Mutations in a minibinder against a DUF4258 domain-containing protein

A loop methionine lies amid the chosen site on the target, a DUF4258 domain-containing protein from Betaproteobacteria, with helices supplying much of the remaining surface. The binder is a 67-residue, three-helix minibinder.

Target sequence: MSHTIQHTDAIATACRGIAMQISNHALTQMKQRAITGSTIHYLIEWGRKAYDHKGAVIRYFDKTRRIQLRKHVGASHVKQLENQLNAYVVVSTSGQIITVGHRYKRILRN

Starting binder sequence: NPRLERRFAPLSRAELEQTLRNLDASLARVERVFGGSRDEGNQSFVRWFRRKVAENAAAVRAVLAAQ

Predicted structure:
Amino acid sequence: MSHTIQHTDAIATACRGIAMQISNHALTQMKQRAITGSTIHYLIEWGRKAYDHKGAVIRYFDKTRRIQLRKHVGASHVKQLENQLNAYVVVSTSGQIITVGHRYKRILRN
Amino acid sequence: NPRLERRFAPLSRAELEQTLRNLDASLARVERVFGGSRDEGNQSFVRWFRRKVAENAAAVRAVLAAQ
């Protein structure tokens, strides 16, 4: 019990908020959910941060961040990514990209 | 990069070495999956991710050298 927690905590603390790794699960989700590498890059650099109940970081584009993204990469790039602007990425407390998906509310209504 | 070095400074030598192994494995996985892709978005991601790994690895190595 104590040995596992101590090793994980120290490295995780140093890596918190840094997207230093990506899981096989996240790589599979990018393909299955049609989320390109550029979208992941932009989410991590310019996305809004939110935290889940365990301290993982969720990065996403709200209205303001989509405007800022257009200023950073240009309107043409944003148009190329228009179907991915509802995407999000989750970075674990150890700095690993673990989840990639689209922000949809339809499933949660039932 | 002094900001990154400060993040890694509290780690022990063993933890710093494990962090380097984690960075190497992560980059290798990204390059294996996307390195041969003809999609410019995937190649842009690989280039960006490689730079991030290199920056963090350099900071970890600087901390190791100071111990």

Every statement about binding rests on prediction, and the structures too are computed rather than measured. Initially, binder helix 1 lies near target A14, helix 2 follows the target's M20 loop toward L27, and helix 3 covers the target helix from G37 to E45. Each variant is made from, and compared with, the best design so far, and its mutations are carried forward only if it ranks higher.

Changing S to A at position 26 together with F to T at position 49 reduces predicted binding. In the starting design, S26 in binder helix 2 hydrogen-bonds to the target's M20 backbone and touches Q21, while F49 in helix 3 rests against both residues. The variant cannot be placed reliably on the target, so its contacts are unknown.

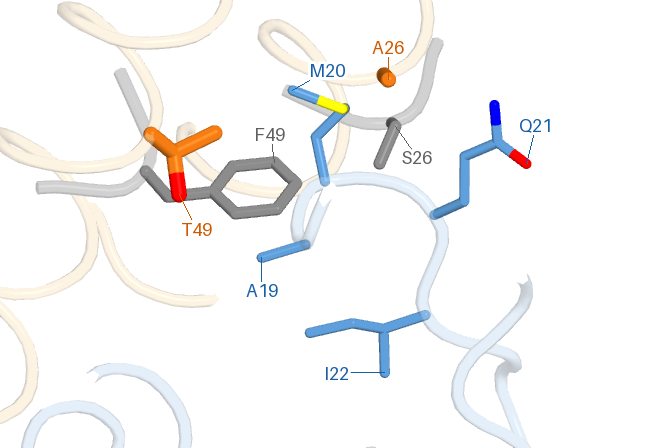
Binder positions 26 (S to A) and 49 (F to T), with old side chains in gray, new ones in orange and target A19 to I22 in blue. Here and below, any dashes link polar atoms that lie close in one sampled model; a bond that most other predictions lack is treated as absent in the text.

On its own, S to A at position 26 ranks lower. Alanine still touches target Q21 but lacks the hydroxyl that bonded to the M20 backbone, suggesting that a small polar group suits the exposed main chain of this loop.

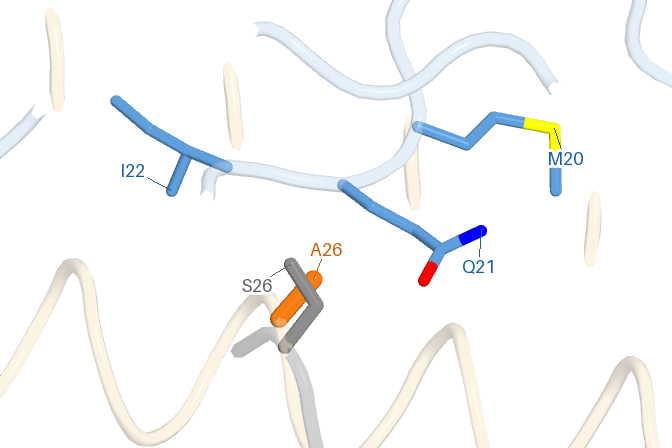
S to A at binder position 26, with target M20, Q21 and I22.

The combination of L to M at position 11 and R to I at position 29 is predicted to be deleterious. In the binder loop, methionine keeps target A10 and exchanges A14 for I11, which binder E15 no longer touches. In helix 2, isoleucine finds no stable partner, whereas arginine hydrogen-bonded to target N24 and the I22 backbone and lay against L27. That loss is a plausible cause, although neither mutation is tested alone.

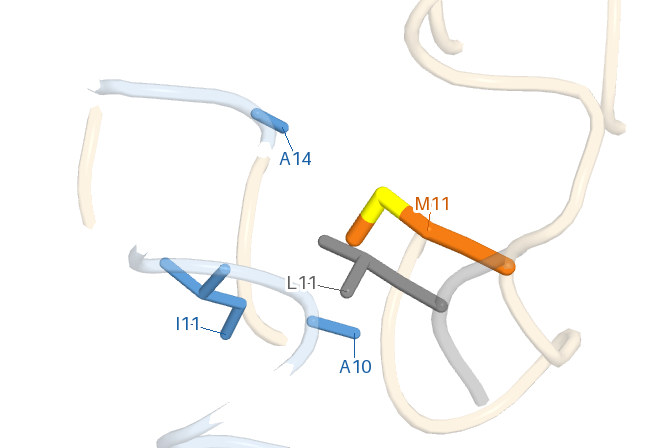
L to M at binder position 11, with target A10, I11 and A14.

With Q to H at position 18, predicted binding is essentially unchanged. The helix 2 glutamine rests on target I11, while histidine only grazes I5, Q6, H7 and I11. The original contact probably contributes little.

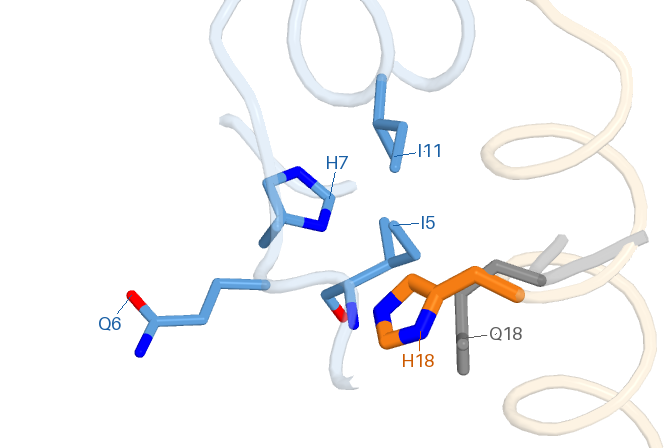
Q to H at binder position 18, with target I5, Q6, H7 and I11.

Mutating W to Q at position 48 decreases predicted affinity. The helix 3 tryptophan covers target H41, I44 and E45 and hydrogen-bonds to E45. Glutamine retains only a glancing contact with H41, presumably because it cannot match the broad face of the indole ring.

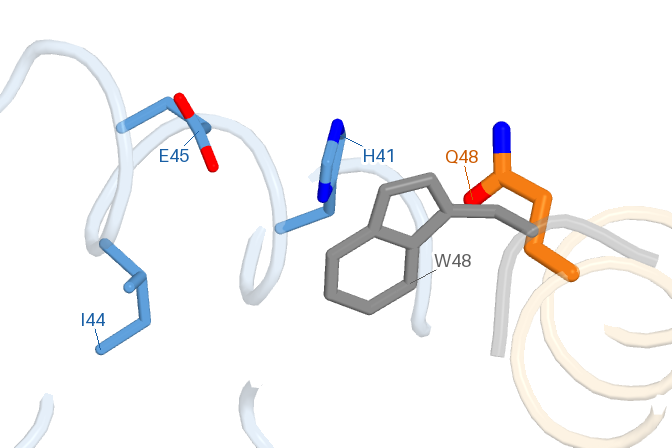
W to Q at binder position 48, with target H41, I44 and E45.

A variant with R to E at position 7 and W to R at position 48 ranks far lower. R7 in binder helix 1 had hydrogen-bonded to the target backbone at A14 and R16 and touched I18. Glutamate cannot donate such bonds, and the second mutation removes the indole from the target helix. No dependable bound structure emerges, and the share of each mutation is unresolved.

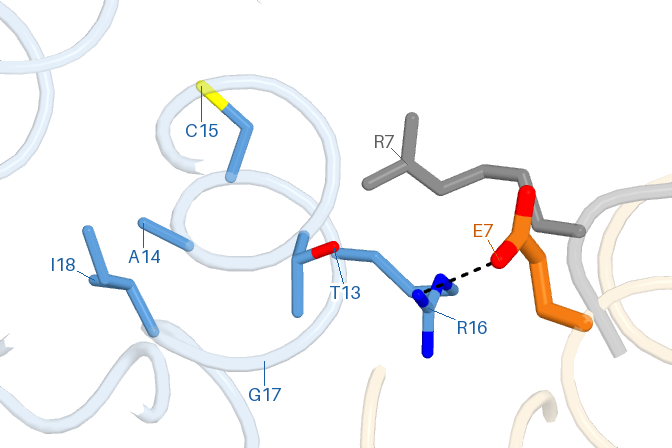
R to E at binder position 7, with target T13 to I18.

The mutation G to T at position 41 is predicted to be neutral. The helix 3 glycine scarcely reaches target G37 and S38, whereas threonine sits against S38 and forms backbone hydrogen bonds with it. These added contacts bring no evident gain.

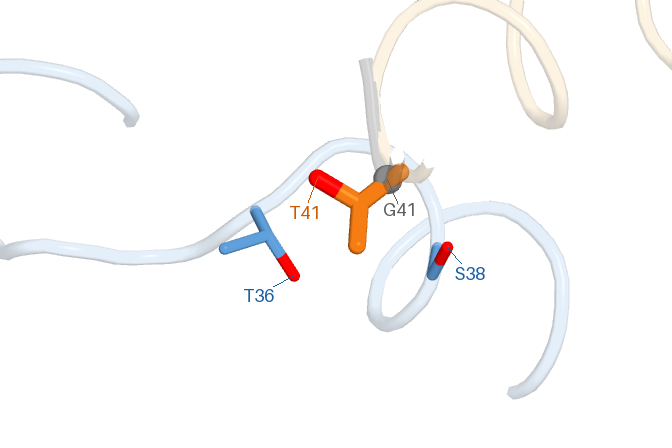
G to T at binder position 41, with target T36 and S38.

Changing F to Y at position 49 leaves predicted affinity about the same. Tyrosine stays on target M20 and hydrogen-bonds to its backbone, but loses Q21, and binder S26 gives up its own bond to M20. One polar contact may simply substitute for another.

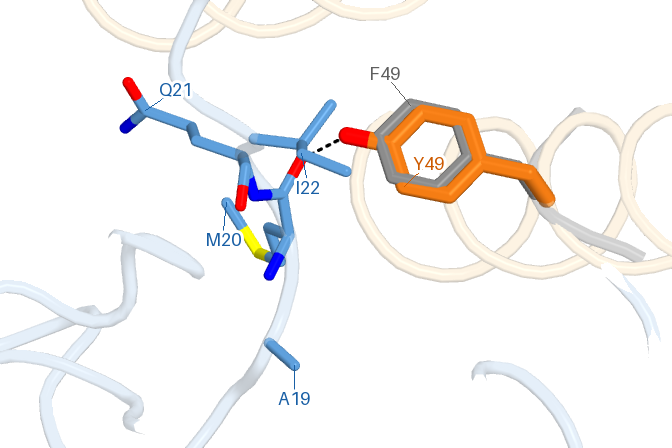
F to Y at binder position 49, with target A19 to I22.

Together, F to I at position 8 and N to S at position 56 rank level with the best design so far. Isoleucine preserves the helix 1 contact with target A14, and in helix 3 serine trades packing against target M20 for a hydrogen bond to the I18 backbone. Binder L4 also reaches target I18, while binder R7 loses its bond to A14. The gains and losses appear to balance.

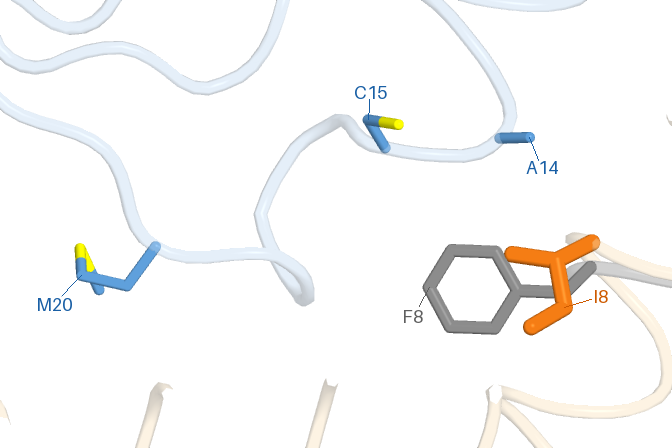
F to I at binder position 8, with target A14, C15 and M20.

With F to Q at position 45, predicted binding is greatly reduced. The helix 3 phenylalanine lies over target G37, I40 and H41, where the absence of a side chain on glycine likely lets a flat ring approach closely. A flexible, polar glutamine is probably a poor substitute, though the variant yields no trustworthy complex to inspect.

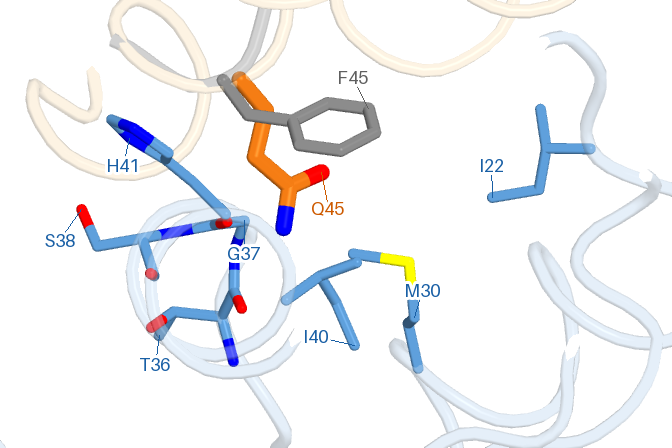
F to Q at binder position 45, laid onto the earlier design's pose, with target residues including G37, I40 and H41.

Predicted binding after R to F at position 7 is about unchanged. Phenylalanine replaces the arginine's backbone hydrogen bonds with nonpolar contacts to target A10, I11 and A14, while binder L11 loses A14 and binder Q18 loses I11. This end of the site seems to accept either chemistry.

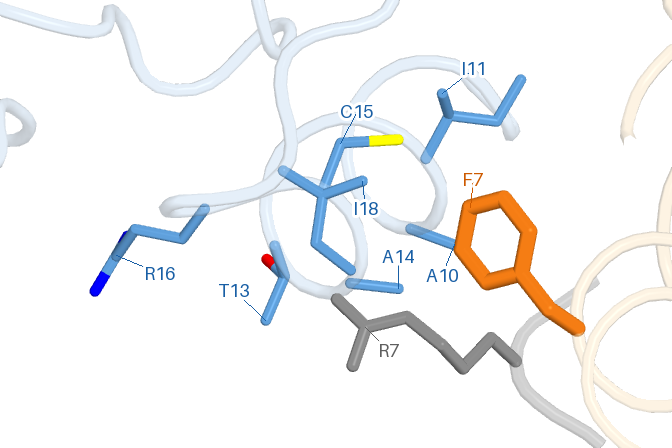
R to F at binder position 7, with target residues including A10, I11, A14 and R16.

Combining L to T at position 23 with G to H at position 41 improves predicted binding, and both mutations are carried forward. Threonine in helix 2 touches target M20, as leucine did. The new binder H41 extends well beyond the glycine, contacting target T36, S38, Q80 and L81 and hydrogen-bonding to S38 and Q80. Binder F49 also gains target I22, while binder S26 loses its bond to M20. The histidine's reach is an attractive explanation, but threonine may contribute.

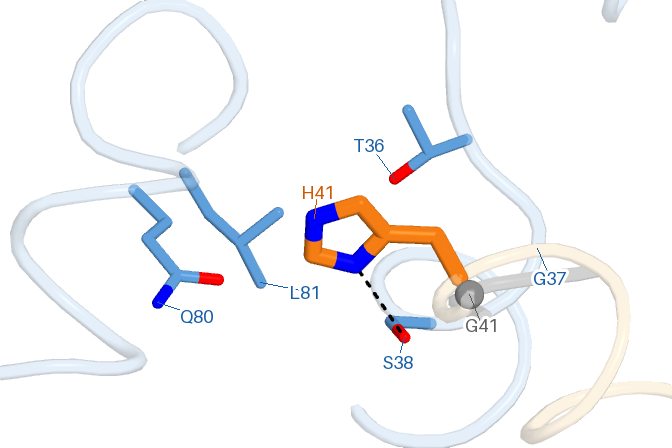
G to H at binder position 41, with target T36, G37, S38, Q80 and L81.

On this new background, V to R at position 33 is predicted to be neutral. The helix 2 valine now only brushes target L27. Arginine makes fuller contact, but binder R29 loses its hydrogen bond to target N24, possibly cancelling any benefit.

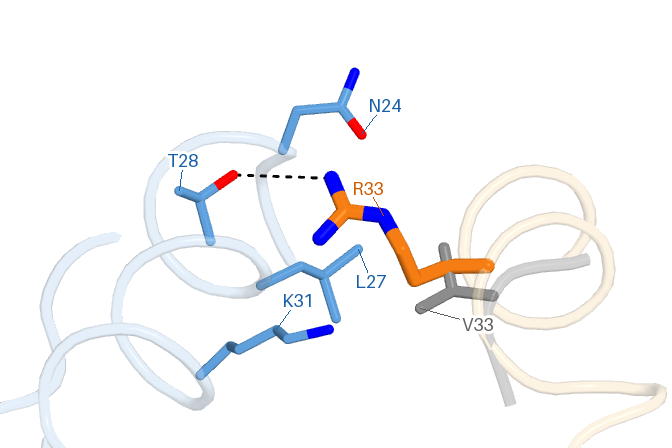
V to R at binder position 33, with target N24, L27, T28 and K31.

The variant carrying R to A at position 7 and H to G at position 41 ranks lower. Alanine lacks the arginine's hydrogen bonds and hardly meets target A14. Glycine keeps backbone bonds with target S38 but loses T36, Q80 and L81. Elsewhere, binder F8 and E15 lose target M20 and I11, respectively, and binder L4 gains I18. The result is consistent with a useful histidine side chain, although the loss of arginine could also account for it.

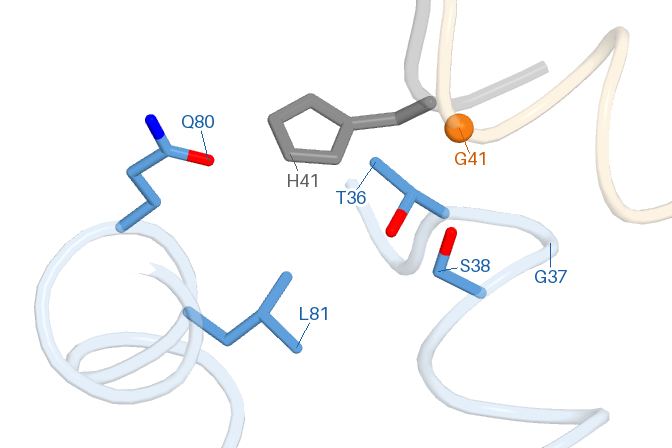
H to G at binder position 41, with target T36, G37, S38, Q80 and L81.

When F to V at position 45 accompanies F to Y at position 49, predicted affinity decreases sharply. Binder F45 had covered target G37 and I40, and F49 had covered M20 to I22; the variant's placement is too uncertain to assign contacts. Because tyrosine alone was neutral, albeit on the earlier background, suspicion falls on valine, which is hydrophobic but much shorter than phenylalanine.

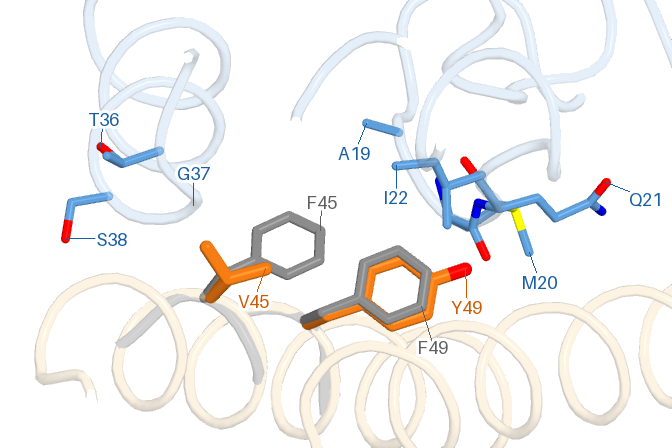
F to V at binder position 45 and F to Y at 49, laid onto the earlier design's pose, with target A19 to I22 and T36 to S38.

The mutation K to I at position 52 is predicted to be beneficial and is retained. The helix 3 lysine formed a salt bridge with target E45. Isoleucine instead settles against target M20, and binder T23 gains a hydrogen bond to target Q21. Covering the methionine with a nonpolar side chain may be worth more than an ion pair that competes with water.

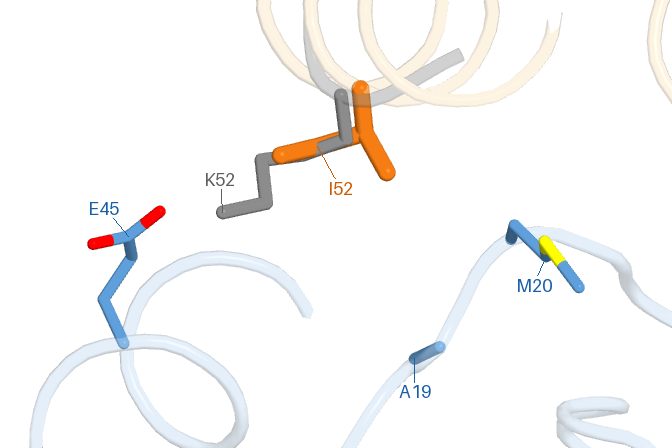
K to I at binder position 52, with target A19, M20 and E45.

The best design overall carries L to T at position 23, G to H at position 41 and K to I at position 52. It ranks far higher than the starting design, and its interface is predicted with confidence.

Final binder sequence: NPRLERRFAPLSRAELEQTLRNTDASLARVERVFGGSRDEHNQSFVRWFRRIVAENAAAVRAVLAAQ

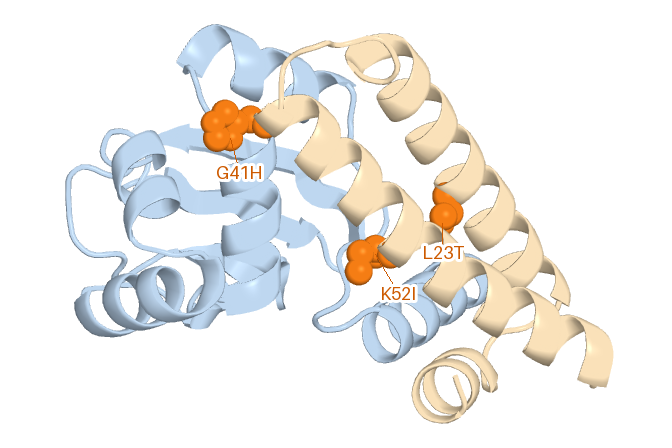
The final complex, with the target in pale blue, the binder in pale orange and the side chains that differ from the start as orange spheres.

The predictions favor a binder whose helix 3 presents large aromatic side chains, with F45 over target G37 and I40, and W48 across target H41 and I44, bonded to E45. Around target M20 they favor nonpolar cover from binder I52 and a ring at position 49, where phenylalanine and tyrosine fare alike. Helix 2 is best served by hydrogen-bonding groups facing target Q21, I22 and N24, supplied by S26 and, on evidence from paired mutations, T23 and R29. The serine's exact partner seems flexible, since it ends up bonded to the I22 backbone. Histidine at binder position 41, against target T36 and S38, is favored in combination with T23.

Binder positions 7, 8, 18, 33 and 56 each tolerate at least one substitution, and the salt bridge from position 52 is dispensable. The predictions argue against smaller or polar replacements for the rings at 45 and 48, against removing the hydroxyl at 26 and, less directly, against giving up the arginine at 29.